Side-chain edits in a nanobody against an archaeal cupin

A phenylalanine on a loop of the target, a cupin from Archaea, presents its aromatic ring to the nanobody that serves as the binder. Residues from all three of the nanobody's binding loops, CDR1, CDR2 and CDR3, gather around it in the starting design.

Target sequence: MIIKQENKPAKNAFGVEFKTLATGENIMCTIMRYKKGVKVPRHNHPAEQVGYMIKGKLKLLVNDNEIGVAEQGDSYAINGNDFHSIEALEDSECIDTFSPPREEYMDK

Starting binder sequence: QVQLVESGGGLVQAGGSLRLSCAASGSTSNILVRGWYRQAPGKQRELVAAIWSDGIIVYADSVKGRFTLSRDNAKNTVYLQMNSLKPEDTAVYYCNVEGTGDYWGQGTQVTVSS

Predicted complex (target, then binder):
Amino acid sequence: MIIKQENKPAKNAFGVEFKTLATGENIMCTIMRYKKGVKVPRHNHPAEQVGYMIKGKLKLLVNDNEIGVAEQGDSYAINGNDFHSIEALEDSECIDTFSPPREEYMDK
Amino acid sequence: QVQLVESGGGLVQAGGSLRLSCAASGSTSNILVRGWYRQAPGKQRELVAAIWSDGIIVYADSVKGRFTLSRDNAKNTVYLQMNSLKPEDTAVYYCNVEGTGDYWGQGTQVTVSS
């Protein structure tokens, strides 16, 4: 089934506006939008996270190690339960996927 | 809509304690994150402490070990216990609730005198 982004409700966490897009049995797709300066604090979750940068610049730390700045066209992987934090160095947009799907991100 | 009622701010001497509370009412079923931000004069608003709906709590490094966030889900209320206060903790503290909406309290002044 094709999911139309404009039909999905926006949600917010730590100043990141996001939409839950297509969700299968084992994988969830989201689109994340950051204003410059938004910080997602150091946290973890069971779901493995793989992301793809549409635009902008995100600085990522994984297990307290700065792994770099992801820019347009870059991707990143965060293993399940690894601690990570994110800082938007400019207005940014990315696709984040989660396996298994994050229950708290499902539309209600 | 979510309505937020903040309380507990005030003036305190350095080394003292305050407890902030924020009660949420209205459409609270879709809350993902609850917490506190602060803004000192001439500075950007910054995260102080927040709790995810799954119970994970995060703290700013500047308050870790001194501030404790807790919640009472039955009352839809979060609390910020602020111990060992310093003059640099002086700010307006804002309750924030995020989910399908993004809601902010009116702010409560905390002033720590040296």

All structures and binding changes here are computed predictions, not experimental observations. Residues are numbered sequentially along each chain, not by an antibody scheme. Every edit is in the binder, and each variant is compared with the parent, the best design so far.

Is Trp52 to Ser, together with Glu98 to Ile, predicted to be deleterious to binding?

Result: Yes, severely so. In the parent, Trp52 of CDR2 rests against target Phe14, His43 and Tyr105, while Glu98 of CDR3 hydrogen-bonds to the target backbone at Phe14 and Gly15. The variant cannot be placed reliably on the target. Serine lacks the broad ring and isoleucine has no hydrogen-bonding side chain, so either edit could be responsible. Neither is kept.

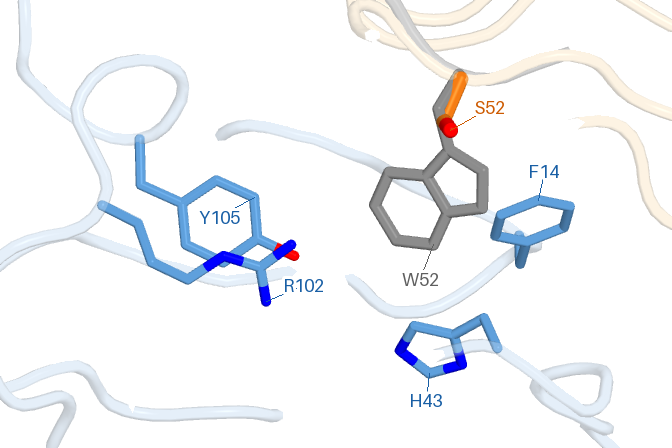
Trp52 to Ser, overlaid on the parent's pose, with the old side chain gray, the new one orange, and target residues including Phe14, His43 and Tyr105 blue. Dashes in these pictures mark polar contacts in a single prediction; the description keeps to bonds found in a majority of the models.

With Leu32 to Ile and Trp52 to Phe, is modelled binding tightened or loosened?

Result: Tightened, by the look of it, and this variant becomes the parent. In CDR1, Ile32 keeps leucine's contacts with target Lys11 and Phe18 but trades Glu104 for Tyr105. Phe52 gives up target Tyr105 while holding Phe14 and His43. A smaller aromatic ring thus seems sufficient, although the credit cannot be divided between the edits.

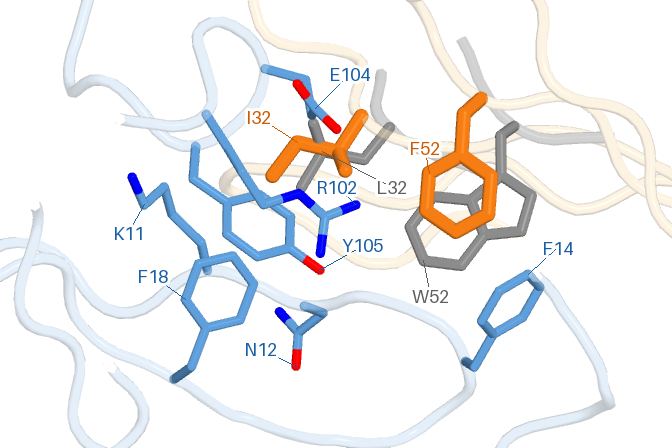
Leu32 to Ile and Trp52 to Phe, with target Lys11, Phe14, Phe18, Glu104 and Tyr105.

Is the variant with Val33 to Leu and Val58 to Asn predicted to bind more strongly?

Result: No, it appears to bind far more weakly, and the parent stands. Binder Val33 lies against target Ala13 and Phe14, and binder Val58 against target Pro41 and His43. One edit adds bulk and the other makes a nonpolar contact polar, but no dependable complex emerges to show which matters.

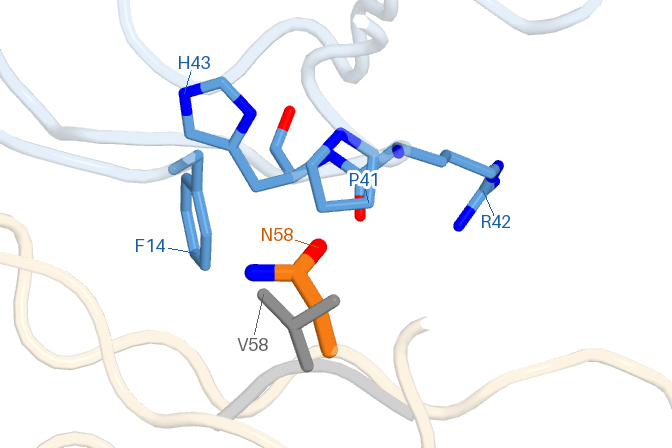
Val58 to Asn, overlaid on the parent's pose beside target Phe14, Pro41, Arg42 and His43.

Is Ile32 to Arg, paired with Thr100 to Val, likely to be harmful to binding?

Result: Yes, it is predicted to be very harmful, and both edits are dropped. Ile32 nestles among target Lys11, Phe18 and Tyr105, whereas Thr100 of CDR3 only grazes target Ala10 through Asn12. The variant has no trustworthy placement. A positive arginine beside a lysine is a plausible cause, though the valine cannot be cleared.

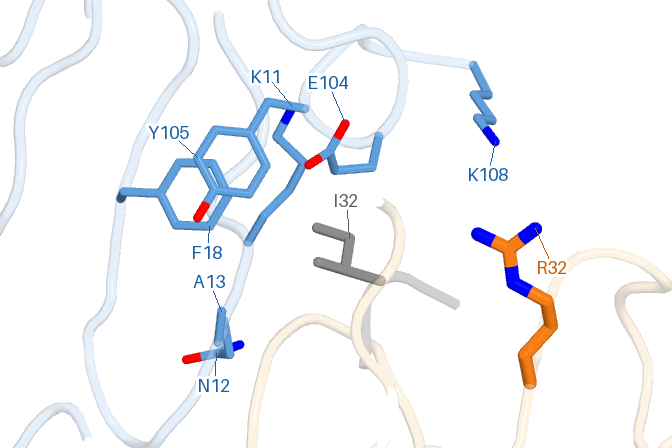
Ile32 to Arg, overlaid on the parent's pose near target Lys11, Phe18 and Tyr105.

Is the variant with Val33 to Leu and Asp54 to Thr best classed as affinity-enhancing, affinity-reducing or neutral?

Result: Affinity-enhancing in the prediction, and both edits carry forward. Leu33 meets target Ala13 and Phe14 just as valine does. In CDR2, Asp54 holds a negative charge near target Glu104, while the neutral Thr54 packs against that residue. Relief of repulsion may explain the gain, which comes even though binder Ala50, Phe52 and Ile56 lose contact with target Phe14, His43 and His45, respectively. Leucine at 33 is evidently acceptable in this company.

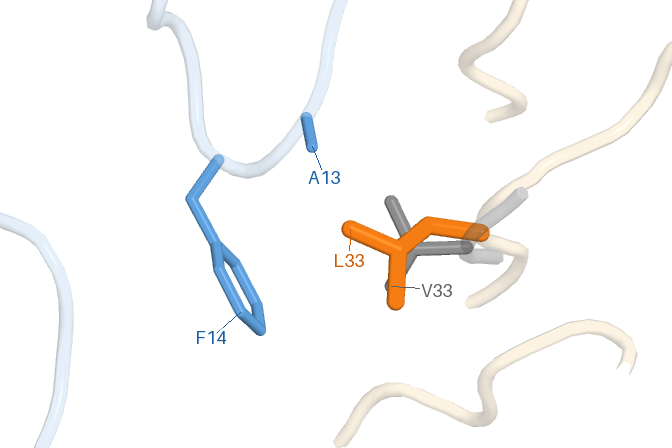
Val33 to Leu, with target Ala13 and Phe14.

Say Thr54 to Ser and Val58 to Asn go into the binder. Gain, loss or no real change in binding?

Result: A large predicted loss, so the parent stays. Serine removes a methyl group from the side chain lying against target Glu104, and asparagine replaces a valine that touches target Phe14, Pro41 and His43. No convincing bound arrangement is found. Asn58 again accompanies a loss, but again shares it with another edit.

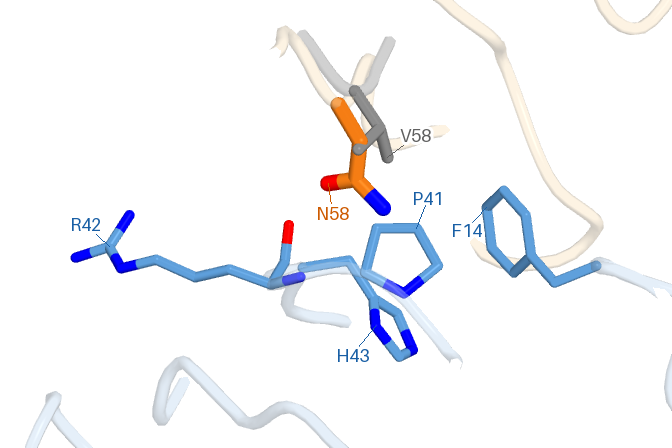
Val58 to Asn, superimposed on the parent's pose near target Phe14, Pro41 and His43.

Is Phe52 to Val, together with Asp102 to Ser, deleterious to predicted binding?

Result: Yes, strongly deleterious, and neither edit is retained. Phe52 presses against target Phe14 and Glu104, while binder Asp102 in CDR3 hardly reaches target Asn12. The variant's position on the target is uncertain, but losing the ring seems the likelier cause, since valine offers much less surface to Phe14.

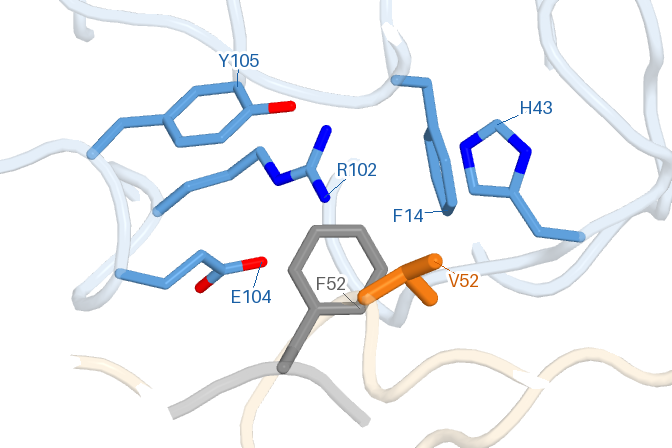
Phe52 to Val, overlaid on the parent's pose near target Phe14, His43 and Glu104.

With Ile32 to Tyr and Ile56 to Trp, is computed binding tightened or loosened?

Result: Greatly loosened, by the look of it, and the parent is unchanged. In CDR2, Trp56 turns a marginal contact into packing along target Asn44, His45 and Pro46, with hydrogen bonding to Asn44. Tyr32, however, keeps target Lys11 while losing Phe18 and Tyr105. Binder Val58 also leaves target Phe14, and binder Gly99 loses a hydrogen bond to target Asn12. These losses apparently outweigh both the new contacts and the separation of binder Lys64 from the like-charged target Arg42.

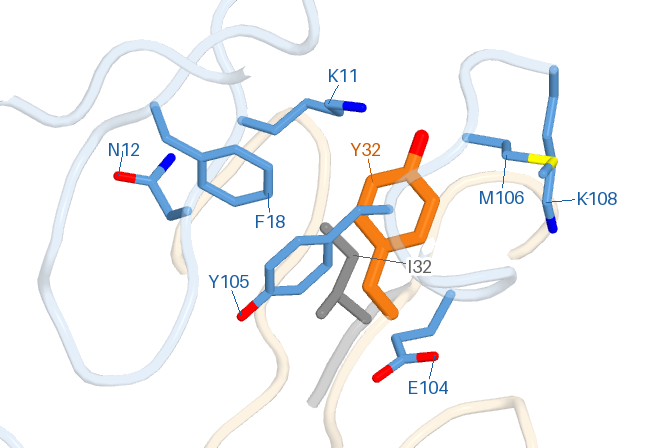
Ile32 to Tyr, with target Lys11, Asn12, Phe18 and Tyr105.

Is the variant with Glu98 to Asn and Gly99 to Ser predicted to bind more strongly?

Result: No, it appears to bind much more weakly and is set aside. Asn98 hydrogen-bonds to target Asn12, but glutamate's bonds to the target backbone at Phe14 and Gly15 disappear, perhaps because asparagine is shorter and uncharged. Ser99 merely brushes target Asn12, where glycine makes backbone hydrogen bonds. Binder Val58 also slips off target Phe14.

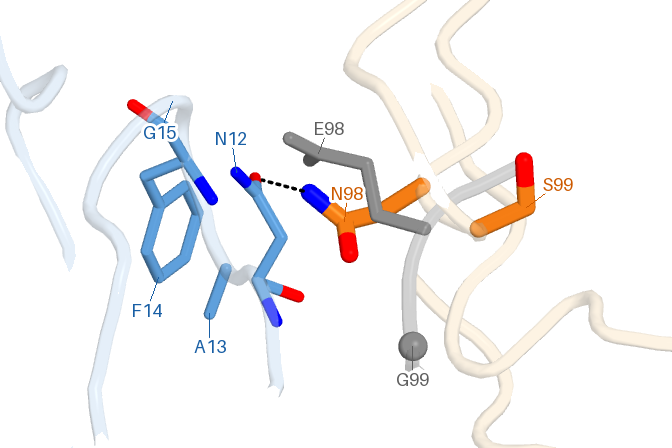
Glu98 to Asn and Gly99 to Ser, with target Asn12 through Gly15.

Is Leu33 to Asn, paired with Glu98 to Gln, likely to be harmful to binding?

Result: Yes, the expected harm is large, and the parent remains. The variant yields no reliable complex. Asparagine puts a polar group where leucine covers the nonpolar target Ala13 and Phe14. Glutamine has glutamate's length but lacks the charge that suits backbone NH groups, so both edits are suspects.

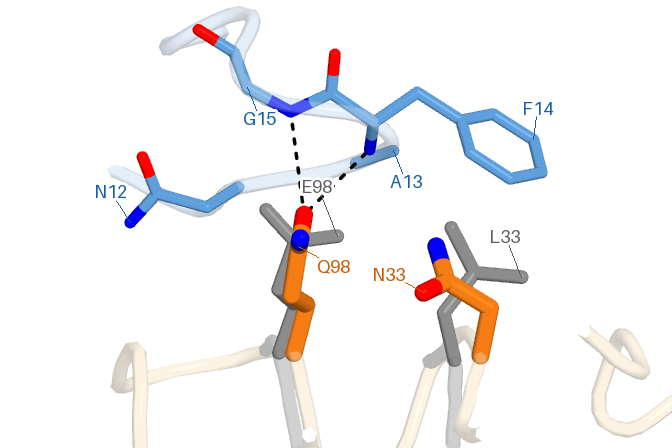
Glu98 to Gln and Leu33 to Asn, with target Asn12 through Gly15.

Does the variant with Ser53 to Asn and Asp102 to Glu count as affinity-enhancing, affinity-reducing or neutral?

Result: Affinity-reducing, as modelled, and it is not kept. In CDR2, Asn53 settles against target Glu104, which serine scarcely touches. Binder Glu102 loses aspartate's faint contact with target Asn12. These small changes do not explain the decline.

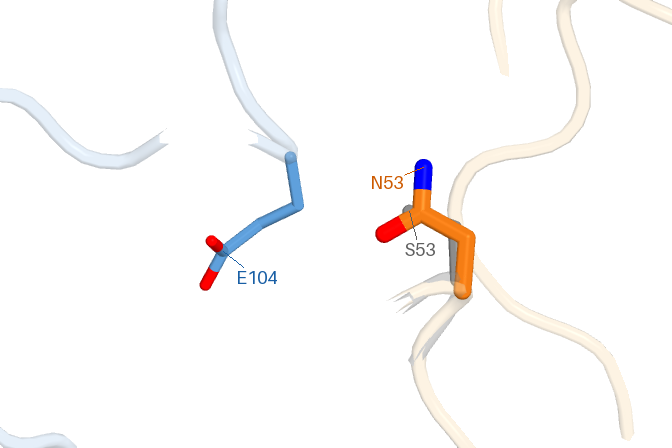
Ser53 to Asn, with target Glu104.

Say Arg34 to Met and Val58 to Asn go into the binder. Gain, loss or no real change in binding?

Result: A predicted gain, making this the new parent. Asn58 gives up valine's packing with target Phe14 and Pro41, keeps His43, and hydrogen-bonds to the target backbone at Asn44. Binder Ile56 now rests on target Pro46. Target Arg42 forms a salt bridge with binder Asp61 and no longer sits close to binder Lys64.

Position 34 in CDR1 has no lasting target contact as either residue. Because Asn58 accompanies large losses in the earlier variants, its hydrogen bond is unlikely to be the whole explanation. Met34 may help indirectly, but the contacts do not show how.

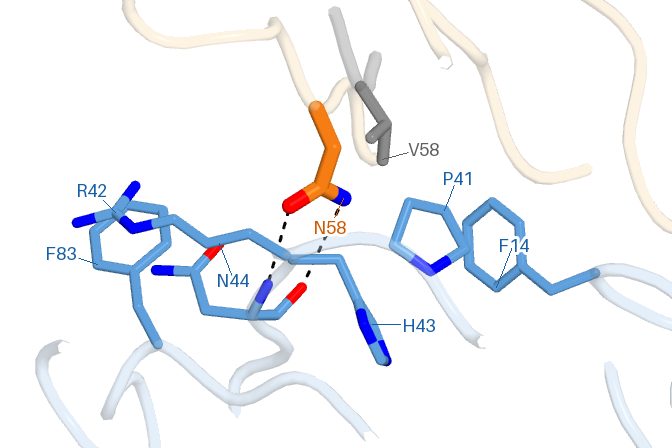
Val58 to Asn, with target Phe14, Pro41, Arg42, His43 and Asn44.

Is Ser29 to Leu, together with Glu98 to Leu, expected to be deleterious to binding?

Result: Yes, highly deleterious, and both edits are discarded. Ser29 in CDR1 only skims target Lys108, whereas Glu98 lies along target Asn12, Ala13 and Phe14 and bonds to the loop's backbone. No secure placement is found, plausibly because a leucine side chain cannot accept those hydrogen bonds.

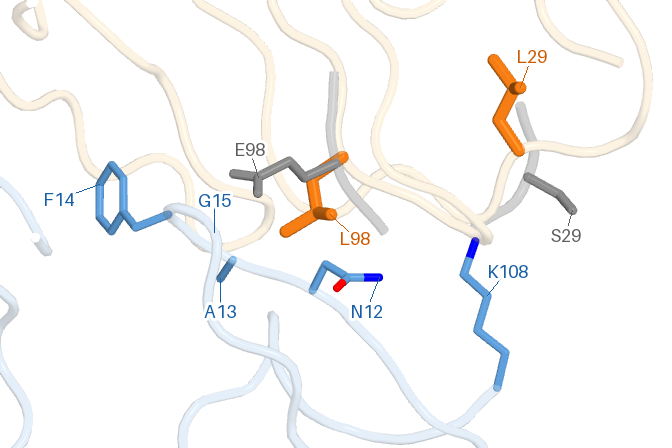
Glu98 to Leu and Ser29 to Leu, overlaid on the parent's pose with target Asn12 through Gly15 and Lys108.

With Phe52 to Ile and Glu98 to Trp, is predicted binding tightened or loosened?

Result: Sharply loosened, it seems, so the parent holds. The edits remove both the ring that meets the side chain of target Phe14 and the carboxylate that bonds to its backbone. Without a credible bound structure or separate tests, their effects cannot be told apart.

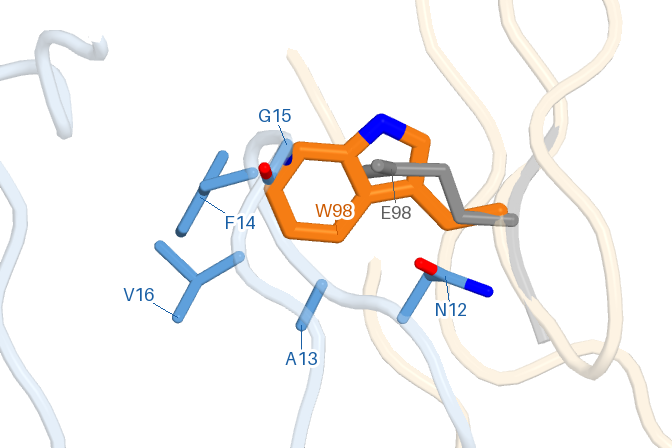
Glu98 to Trp, overlaid on the parent's pose near target Asn12 through Val16.

Is the variant with Gly99 to Ala and Gly101 to Tyr predicted to bind more strongly?

Result: No, it appears to bind far more weakly and is not carried forward. Ala99 keeps the backbone-to-backbone hydrogen bond with target Asn12 but loses the bond to that residue's side chain. Binder position 101 makes only glancing contact with Asn12 before and after. The visible change is small for such a loss; CDR3 may need a backbone shape that glycine adopts more easily.

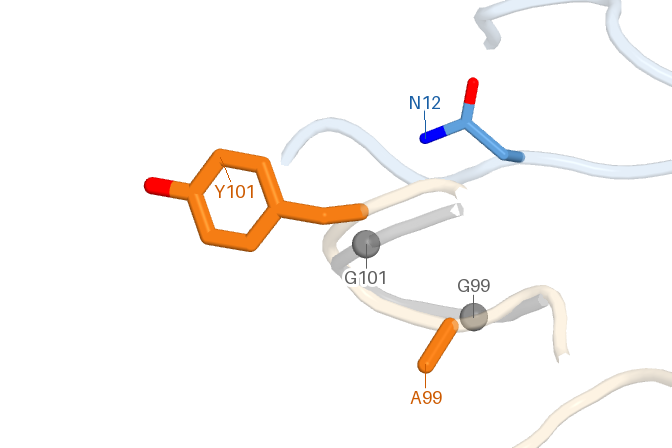
Gly99 to Ala and Gly101 to Tyr, with target Asn12.

Is Asn58 to Val, paired with Glu98 to Trp, likely to be harmful to binding?

Result: Yes, the computed harm is large, and neither edit stays. The variant cannot be positioned with confidence. Valine cannot make asparagine's hydrogen bond to target Asn44, but it serves in earlier parents. Suspicion therefore falls mainly on the bulky tryptophan replacing glutamate beside target Phe14 and Gly15.

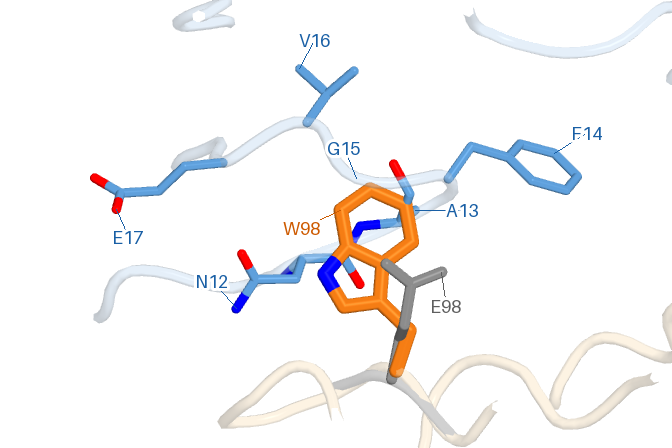
Glu98 to Trp, superimposed on the parent's pose near target Asn12 through Glu17.

The best design overall combines Leu32 to Ile, Val33 to Leu, Arg34 to Met, Trp52 to Phe, Asp54 to Thr and Val58 to Asn. It is predicted to bind far better than the starting design, and its interface is modelled with confidence.

Final binder sequence: QVQLVESGGGLVQAGGSLRLSCAASGSTSNIILMGWYRQAPGKQRELVAAIFSTGIINYADSVKGRFTLSRDNAKNTVYLQMNSLKPEDTAVYYCNVEGTGDYWGQGTQVTVSS

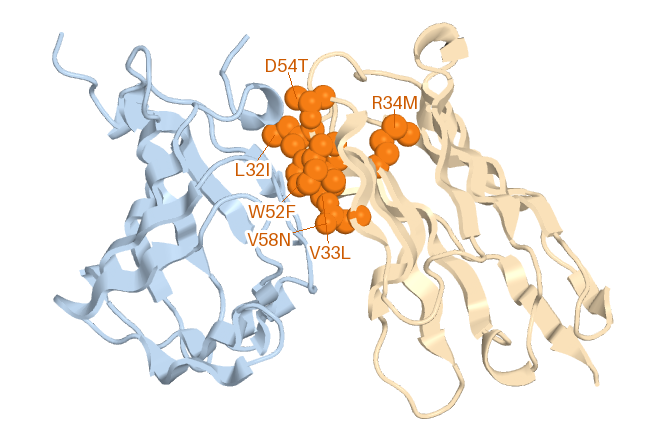
The whole final complex, with the target pale blue, the binder pale orange and the side chains that differ from the start as orange spheres.

Since all the edits come in pairs, lessons about single positions are inferences. The predictions favor a binder that engages both the ring and the backbone of target Phe14. That means an aromatic residue at binder position 52, aliphatic side chains at 33 and framework position 47, and glutamate at 98 to bond with the loop backbone. Next to it, glycine at 99 suits backbone pairing with target Asn12.

Around this core, the predictions favor a medium-sized aliphatic residue at 32 against target Lys11, Phe18 and Tyr105, and a neutral threonine at 54 beside target Glu103 and Glu104. Asparagine at 58, facing target His43 and Asn44, is favored only in the design that also has Met34, where binder Asp61 pairs with target Arg42. They argue against replacing Glu98 or Gly99, removing the ring at 52, putting arginine or tyrosine at 32, making 33 polar, or leaving a negative charge at 54.